The site on this target, a NUDIX domain-containing protein from Leyella lascolaii, mixes nonpolar side chains with many charged ones, most of them acidic. A binder has to cover the nonpolar surface while giving nearby charges suitable partners. The starting design was a 64-residue helical minibinder.

Target sequence: MRITEKFAFCPVCGSCHFTTDSVKSKKCDNCGFEYFVNPASSNAAFILDNEGRLLVERRLREPAKGTLDLPGGFADAGETAEEGVIREVREETGLEITSPRYMFSLPNSYRFSGIDIPTLDLFFLCRVTDTTKLRAGDDAAECFWMAPEDIHTELFGLSSIRYGLSIFKDMIDKGKLP

Starting binder: GFDRAAFFQQLLTFPFPPEDAAEIREAFRALVEASDADSPEEVRNLFYRGISLYLKLKRAREAQ

Predicted starting complex, target first:
Amino acid sequence: MRITEKFAFCPVCGSCHFTTDSVKSKKCDNCGFEYFVNPASSNAAFILDNEGRLLVERRLREPAKGTLDLPGGFADAGETAEEGVIREVREETGLEITSPRYMFSLPNSYRFSGIDIPTLDLFFLCRVTDTTKLRAGDDAAECFWMAPEDIHTELFGLSSIRYGLSIFKDMIDKGKLP
Amino acid sequence: GFDRAAFFQQLLTFPFPPEDAAEIREAFRALVEASDADSPEEVRNLFYRGISLYLKLKRAREAQ
């Protein structure tokens, strides 16, 4: 269900006269509050070790429970995308990354709390040399290193991650990974 | 040491298509038992490579 369909009441004054004003906005006819549906910022990390292996996680929760995934999550208020990906990687894997490099972004729609949330998914390249603190966080069944030749998108349950991985593998295959 | 059989059972919780799950699990059990894989990394590599091959073959059959 789209956000504009679900958010029926003005969050400022409670008025039921909170109506669609454009393709991506609503306006309250009572208090004048305007709400714009902006995509939420989300980060995902391609983390490589010294051997060029990719860090992957196994999902503990639906959707796609039990399939593979990349470390990542929604950005927090007040942080840069780089700060957000560093925080998510630390929380989920125990690893400290210091110089995440932006690679590309993809538009997506993420189902959360019964609502389809538009997202802008930012993908970062991260190289790590100290892997001794690696551990699976509370939201992953395992974290492990996968060699590039073993990375097959079929193993990943989320379509946005599959697409990001296809781009990533194409860059590796063409020698264009930064 | 490394309990290969227990580790492999944990891997078999991967969400295979229900209609194929028993066949897949048996094929992968046989593959691992026939191999020299003796570490979590080696067993995991055999497992995920096998799943990827299976999924590619399944798509090819469905496209016919």
């Amino acid at each position: 269900m789209r956000i504009t369909e679900k958010f029926a009441f003005c969050p400022v004054c409670g008025s039921c006269h909170f109506t669609t004003d454009s393709v991506k906005s609503k306006k309250c006819d009572n208090c004048g509050f305007e709400y714009f549906v902006n995509p939420a910022s989300s980060n995902a990390a391609f983390i490589l070790d010294n051997e060029g292996r990719l860090l992957v996680e196994r999902r503990l929760r639906e959707p796609a429970k039990g399939t593979l995934d990349l470390p990542g999550g929604f950005a927090d208020a007040g942080e840069t995308a780089e700060e957000g990906v560093i925080r998510e990687v630390r929380e989920e894997t125990g690893l400290e990354i210091t110089s995440p490099r932006y690679m590309f972004s993809l538009p997506n729609s993420y189902r959360f709390s019964g609502i389809d949330i538009p997202t802008l998914d930012l993908f970062f390249l991260c190289r790590v040399t100290d892997t001794t603190k690696l551990r699976a966080g509370d939201d992953a069944a395992e974290c492990f290193w996968m060699a590039p030749e073993d990375i097959h998108t079929e193993l990943f349950g989320l379509s946005s991650i599959r697409y990001g991985l296809s781009i990533f593998k194409d860059m590796i295959d063409k020698g264009k990974l930064p | 040491g490394f309990d290969r059989a227990a580790f492999f059972q944990q891997l078999l919780t991967f969400p295979f298509p229900p209609e194929d799950a028993a066949e897949i699990r048996e094929a992968f059990r046989a593959l691992v038992e026939a191999s020299d894989a003796d570490s979590p990394e080696e067993v995991r590599n055999l497992f995920y490579r096998g799943i990827s091959l299976y999924l590619k073959l399944k798509r090819a059959r469905e496209a016919q």

All structures and outcomes here were predicted computationally, and none was checked by experiment.

At the start, binder helix 1 hydrogen-bonded to target R58, and the following loop lay against target G66 and T67. On helix 3, binder Y48 covered target L68, F144, M146 and L155, while binder E41, R44, R49 and R59 formed salt bridges with target R53, E142, D150 and E154, respectively. Each variant was built on, and compared with, the best design so far. Swaps always refer to binder residues.

## Variant 1

With F7→Y in helix 1, the modelled interface improved greatly. The phenylalanine had made no steady target contact, whereas tyrosine hydrogen-bonded to target E142, a bond that binder Y48 gave up. Binder F14 also reached target L155, and binder R49 and S52 engaged target E149. The gain may owe as much to this wider adjustment as to the hydroxyl's own bond. Y7 was kept.

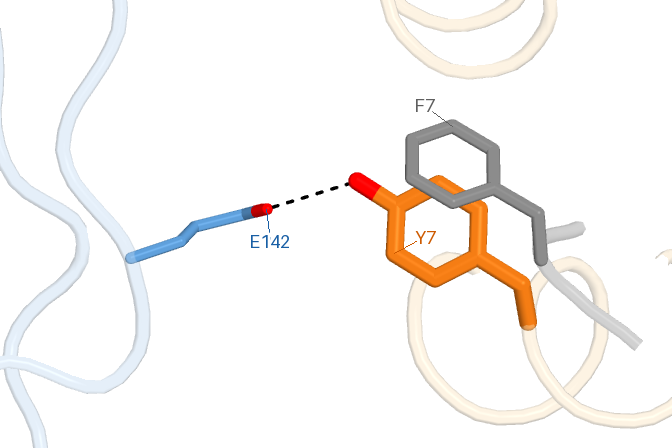
F7→Y beside target E142, with the old side chain gray, the new one orange and target residues blue. Here and below, any dashes link polar atoms that lie close in one sampled model; the text follows the consensus of the predictions, so the two can differ.

## Variant 2

Q10→F, R44→L and L55→E together came out far behind in the prediction, which found no reliable pose. In helix 1, Q10 had made a backbone hydrogen bond with target R58. In helix 3, R44 had paired with target E142, and L55 had rested on target H152 and E154. Removing a salt bridge and putting an acid beside E154 are both plausible costs, but they could not be separated.

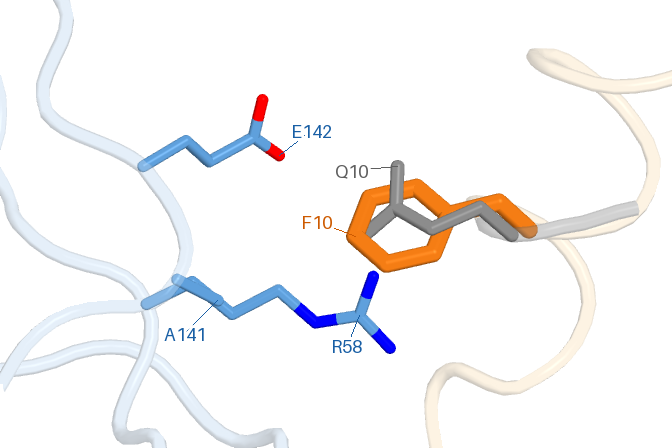
Q10→F laid onto the earlier pose, with target R58, A141 and E142.

## Variant 3

The pair F8→Y in helix 1 and N45→R in helix 3 was superior by the score, and both swaps were carried forward. Position 8 had no steady target contact before or after. N45 had grazed target W145, and the arginine found no lasting partner. Added positive charge might suit this acidic site, but the contacts did not explain the gain.

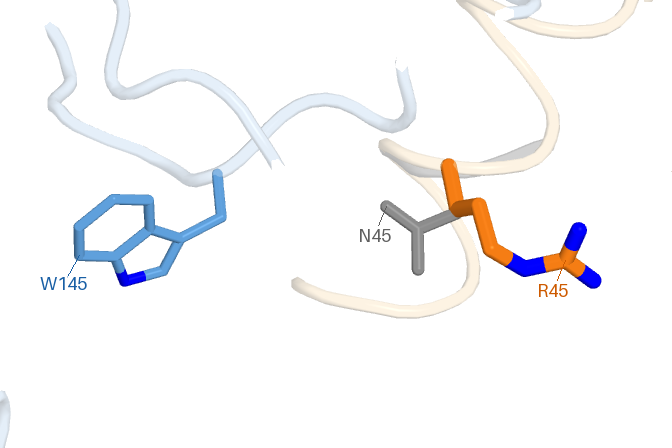
N45→R, shown with target W145.

## Variant 4

Predicted affinity decreased sharply with R44→L and R59→K, both in helix 3. Leucine still lay against target E142 and F144 but could not form the arginine's salt bridge with E142. Lysine preserved the salt bridge to target E154 while losing a hydrogen bond to target H152. The charge lost at 44 seems the likelier cause, although neither swap was tested alone.

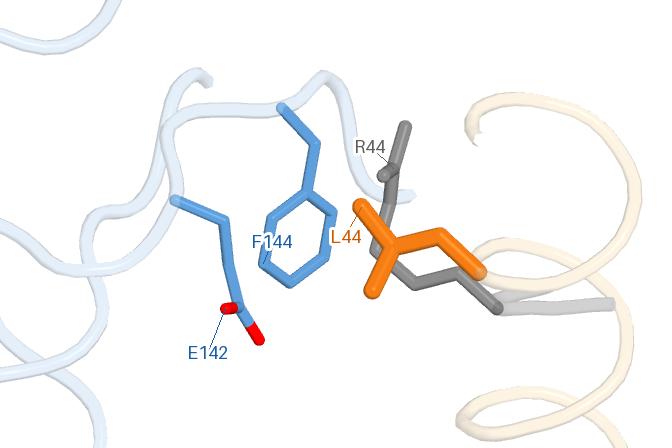
R44→L, shown with target E142 and F144.

## Variant 5

Combining P15→V, Y48→G and R59→Q was expected to hurt severely, and the binder could no longer be placed with confidence. The loop proline had sat on target G66 and T67, and R59 had bonded to target H152 and E154. Glycine at 48 removed the ring covering target L68, F144, M146 and L155, and it also tends to weaken helices. That may have been the largest of several losses.

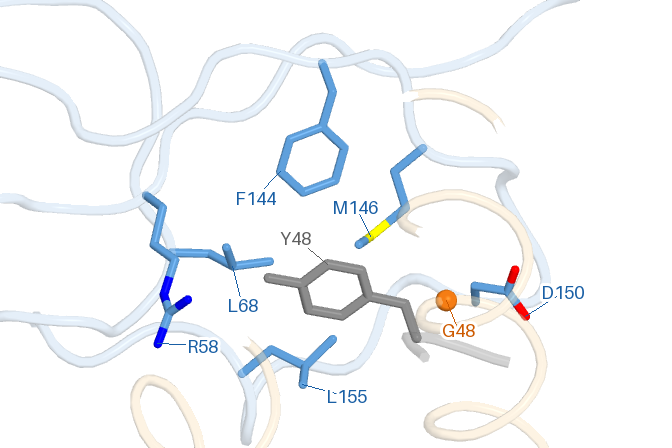
Y48→G laid onto the earlier pose, with target residues including L68, F144, M146 and L155.

## Variant 6

L31→R, I51→A and L55→Y came out ahead in the prediction, and all three were retained. Position 31, in helix 2, made no steady target contact either way. In helix 3, alanine largely withdrew from target L155, while Y55 reached it in addition to target H152 and E154. The smaller residue may have made room for the larger one. Binder R45 also gained salt bridges to target E149 and D150, so the credit could not be assigned to one change.

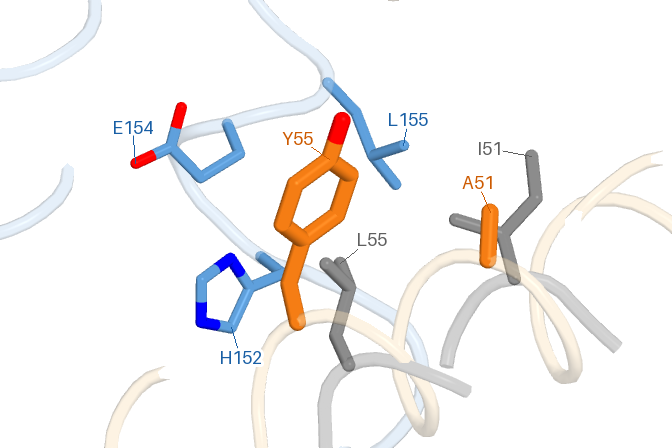
L55→Y and I51→A, shown with target H152, E154 and L155.

## Variant 7

On its own, Y48→F was inferior by the score. Phenylalanine still covered target L68, F144 and M146 and added L155, but binder R45 lost its salt bridges to target E149 and D150, and binder R49 lost its bridge to E149. The tyrosine hydroxyl had no steady hydrogen bond in the best design so far. It may instead have suited the polar edge of the patch and helped position helix 3.

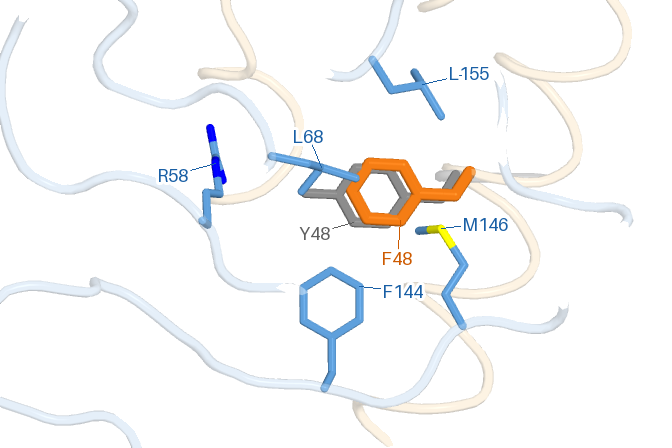
Y48→F, shown with target R58, L68, F144, M146 and L155.

## Variant 8

Y7→M, Q10→R and L57→K left predicted affinity about the same and were not adopted. Methionine only brushed target E142, giving up the tyrosine's hydrogen bond. R10 maintained the backbone hydrogen bond with target R58, and position 57 in helix 3 stayed clear of the target. The Y7 bond thus appeared dispensable here, unless another swap offset its loss.

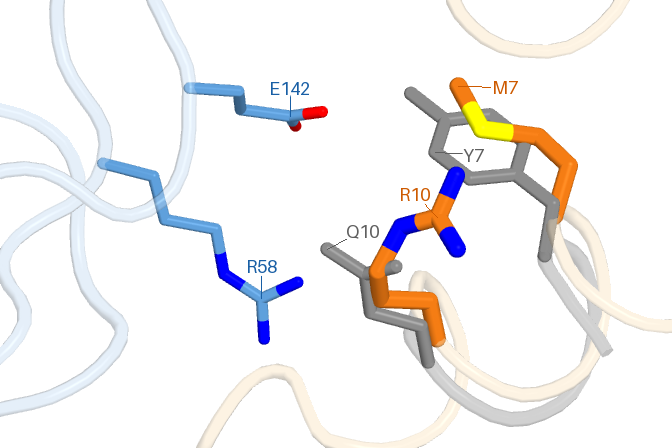
Q10→R and Y7→M, shown with target R58 and E142.

## Variant 9

The modelled interface deteriorated badly under Y7→I, L11→K and R44→N. Isoleucine lost contact with target E142, and the short, neutral N44 hardly reached E142 or target F144. In helix 1, K11 formed its own salt bridge to E142 but brought a positive charge close to target R58, which leucine had only grazed. That repulsion and the loss of R44 could both have contributed.

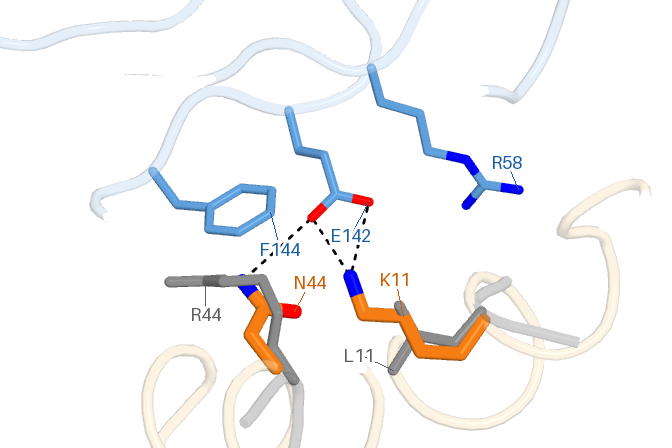
R44→N and L11→K, shown with target R58, E142 and F144.

## Variant 10

With L53→E and L57→E, the design was roughly level by the score, and the swaps were not kept. Neither helix 3 position made steady target contact as leucine or as glutamate. Packing against target H152 passed from binder Y55 to S52. Negative charge seemed tolerable away from the interface.

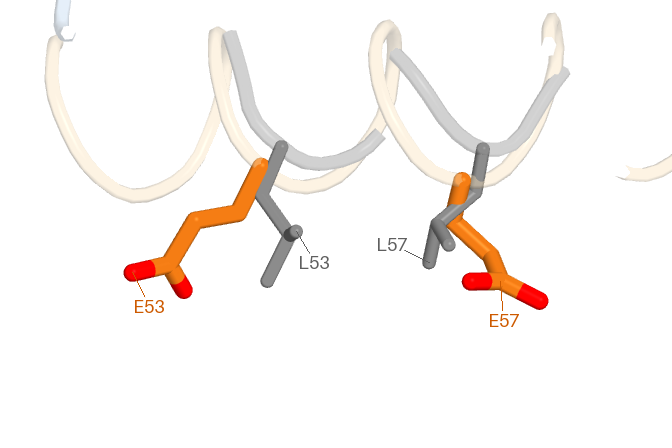
L53→E and L57→E, with no target residue close enough to be drawn.

## Variant 11

P15→S with S52→H was far inferior by the score and yielded no dependable pose. The proline had fitted against target G66 and T67. S52, in helix 3, had touched target D150 and hydrogen-bonded to its backbone. Serine at 15 may have loosened the loop, and histidine may have crowded a close approach, but their effects could not be told apart.

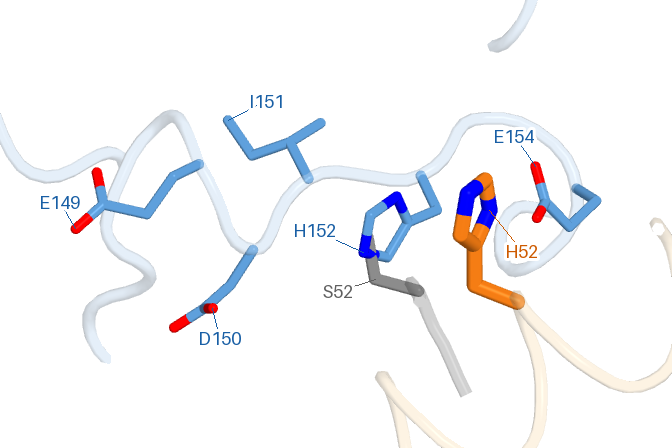
S52→H, shown with target E149, D150, I151, H152 and E154.

## Variant 12

The single swap T13→W, in helix 1, decreased predicted affinity steeply. Threonine had hydrogen-bonded to target R58, which tryptophan scarcely touched. Binder F14 also left target G66, and binder R45 lost its salt bridges. A small polar residue apparently fitted here, whereas a bulky ring may have displaced the binder.

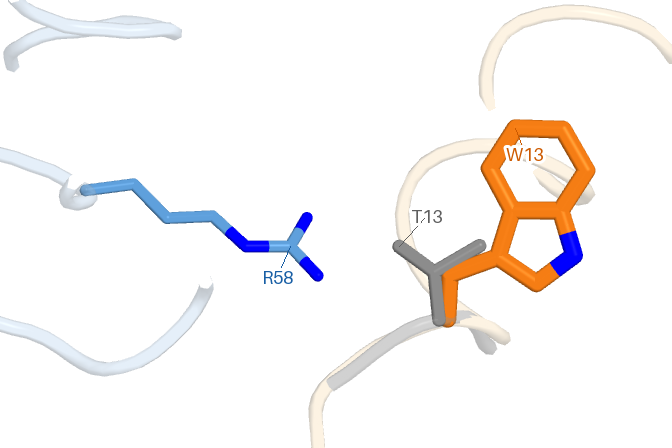
T13→W, shown with target R58.

## Variant 13

Y7→I, F14→H and Y55→K fell far behind in the prediction. Loop residue F14 had spanned target R58, G66, T67, L68 and L155, and histidine retained only L155. K55 touched target E154 but gave up H152 and L155, while I7 again missed target E142. Reduced aromatic coverage is a reasonable explanation, though no single swap could be blamed.

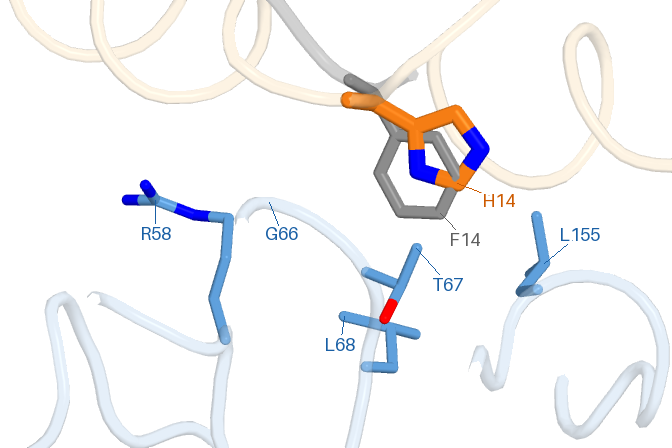
F14→H, shown with target R58, G66, T67, L68 and L155.

## Variant 14

R44→W, made alone, was expected to hurt greatly. Tryptophan lay against target L68, F144 and M146 but abandoned the salt bridge to target E142, and binder Q10 and F14 lost contacts with target R58. Extra nonpolar contact did not compensate. Together with the leucine and asparagine variants, this suggested that position 44 needs a long, positive side chain.

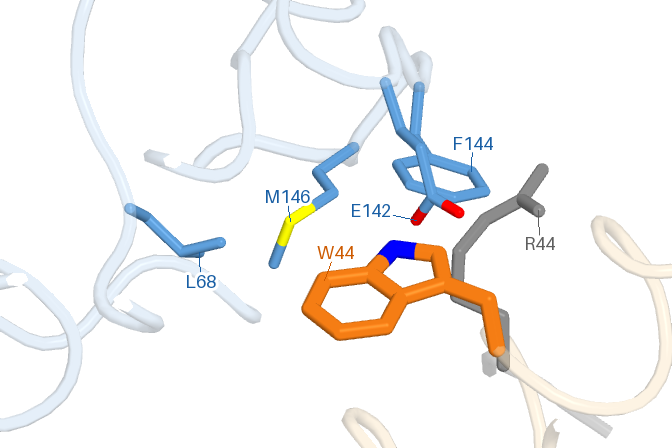
R44→W, shown with target L68, E142, F144 and M146.

## Variant 15

After Q10→E and P15→G, the modelled interface deteriorated markedly. E10 formed a salt bridge with target R58 in place of the backbone hydrogen bond, but glycine lost the proline's contacts with target G66 and T67. Binder T13 and F14 also came away from R58. A more flexible loop may have outweighed the new charge pair, as every variant lacking P15 did poorly, though always alongside other swaps.

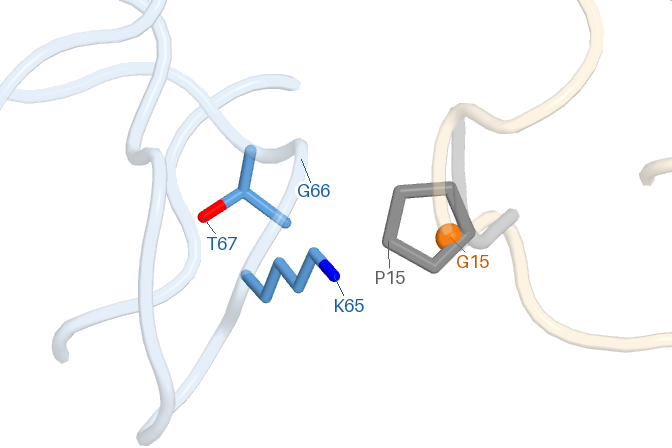
P15→G, shown with target K65, G66 and T67.

## Variant 16

Predicted affinity decreased drastically with L11→D alone. Both residues made only marginal contact with target R58, yet binder Y7 lost its hold on target E142 and binder Q10 lost its bond to R58. The effect was probably indirect. Leucine may help seat helix 1, a role for which charged residues, whether aspartate or the earlier lysine, are poorly suited.

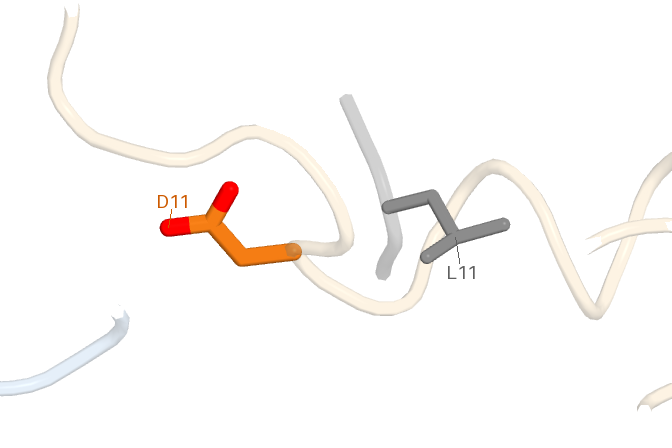
L11→D with the old binder laid onto the new pose and no target residue close enough to be drawn.

## Variant 17

V32→F, L57→E and R59→E improved the modelled interface and were carried forward. Positions 32, in helix 2, and 57 had no steady target contact before or after. R59 had by now been hydrogen-bonding to target T153, without its original salt bridge, and glutamate instead rested against target H152 and hydrogen-bonded to it. A carboxylate can be a good partner for histidine, but this swap was not isolated.

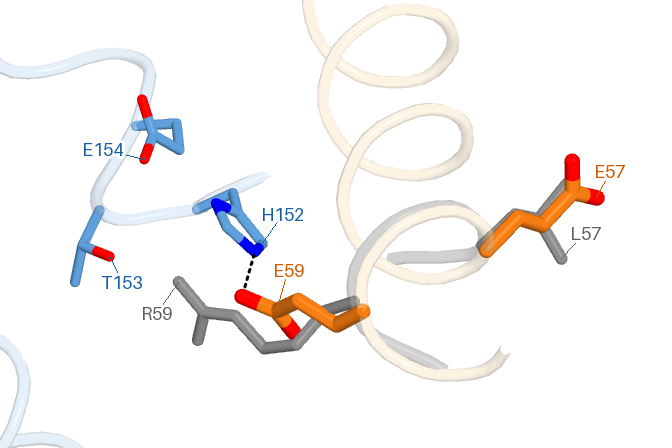
R59→E and L57→E, shown with target H152, T153 and E154.

## Variant 18

R49→N and S52→H, both in helix 3, came out behind in the prediction. Asparagine replaced the salt bridges to target E149 and D150 with a hydrogen bond to D150. Histidine touched more of the target than serine had and bonded to the backbone of target E149 and I151, while binder K56 lost its bond to the E149 backbone. The added contacts apparently did not make up for what was lost.

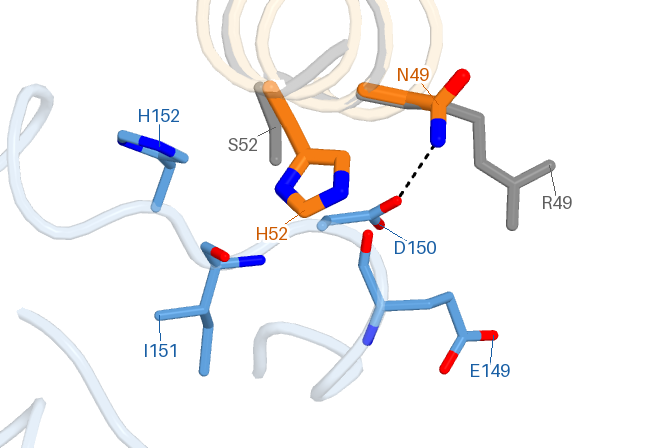
S52→H and R49→N, shown with target E149, D150, I151 and H152.

## The final design

Variant 17 was the best overall, with a confidently modelled interface, and was far superior to the start by the score. It carried F7→Y, F8→Y, L31→R, V32→F, N45→R, I51→A, L55→Y, L57→E and R59→E.

Final binder: GFDRAAYYQQLLTFPFPPEDAAEIREAFRARFEASDADSPEEVRRLFYRGASLYYKEKEAREAQ

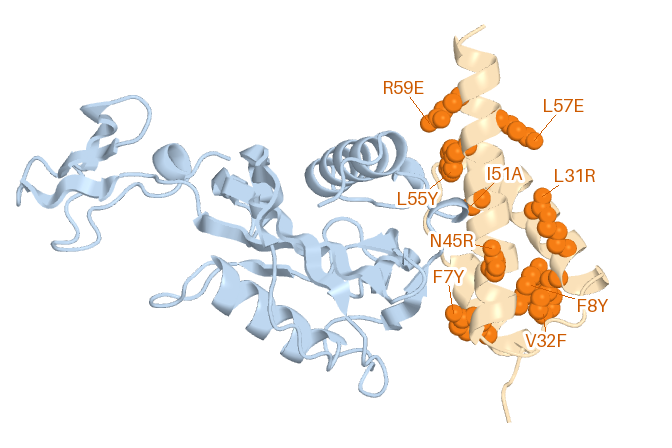
The final complex, with the target pale blue, the binder pale orange and side chains that differ from the start as orange spheres.

## What this target wants

The predictions favored aromatic coverage ringed by matched polar contacts. Binder F14 covered the target surface from R58 and G66 to L68 and L155, with P15 beside it on G66 and T67. Binder Y48 covered target L68, F144 and M146, and Y55 rested on target H152 and E154. Single swaps supported tyrosine over phenylalanine at both 7 and 48, although methionine at 7 was tolerated in one combination.

Around these rings, the models favored arginine at binder position 44 for target E142 and, less directly, at 45 and 49 for target E149 and D150. They also favored a small hydrogen-bonding residue at 13 for target R58, leucine at 11 and, more tentatively, serine at 52. Binder E41 and E59 complemented target R53 and H152.

The predictions argued against removing the charge at 44, adding bulk at 13, putting a charge at 11, or giving up the loop's phenylalanine and proline. Acidic residues were tolerated at positions away from the interface, such as 53 and 57, but extra contacts did not pay when they came at the cost of the salt bridges.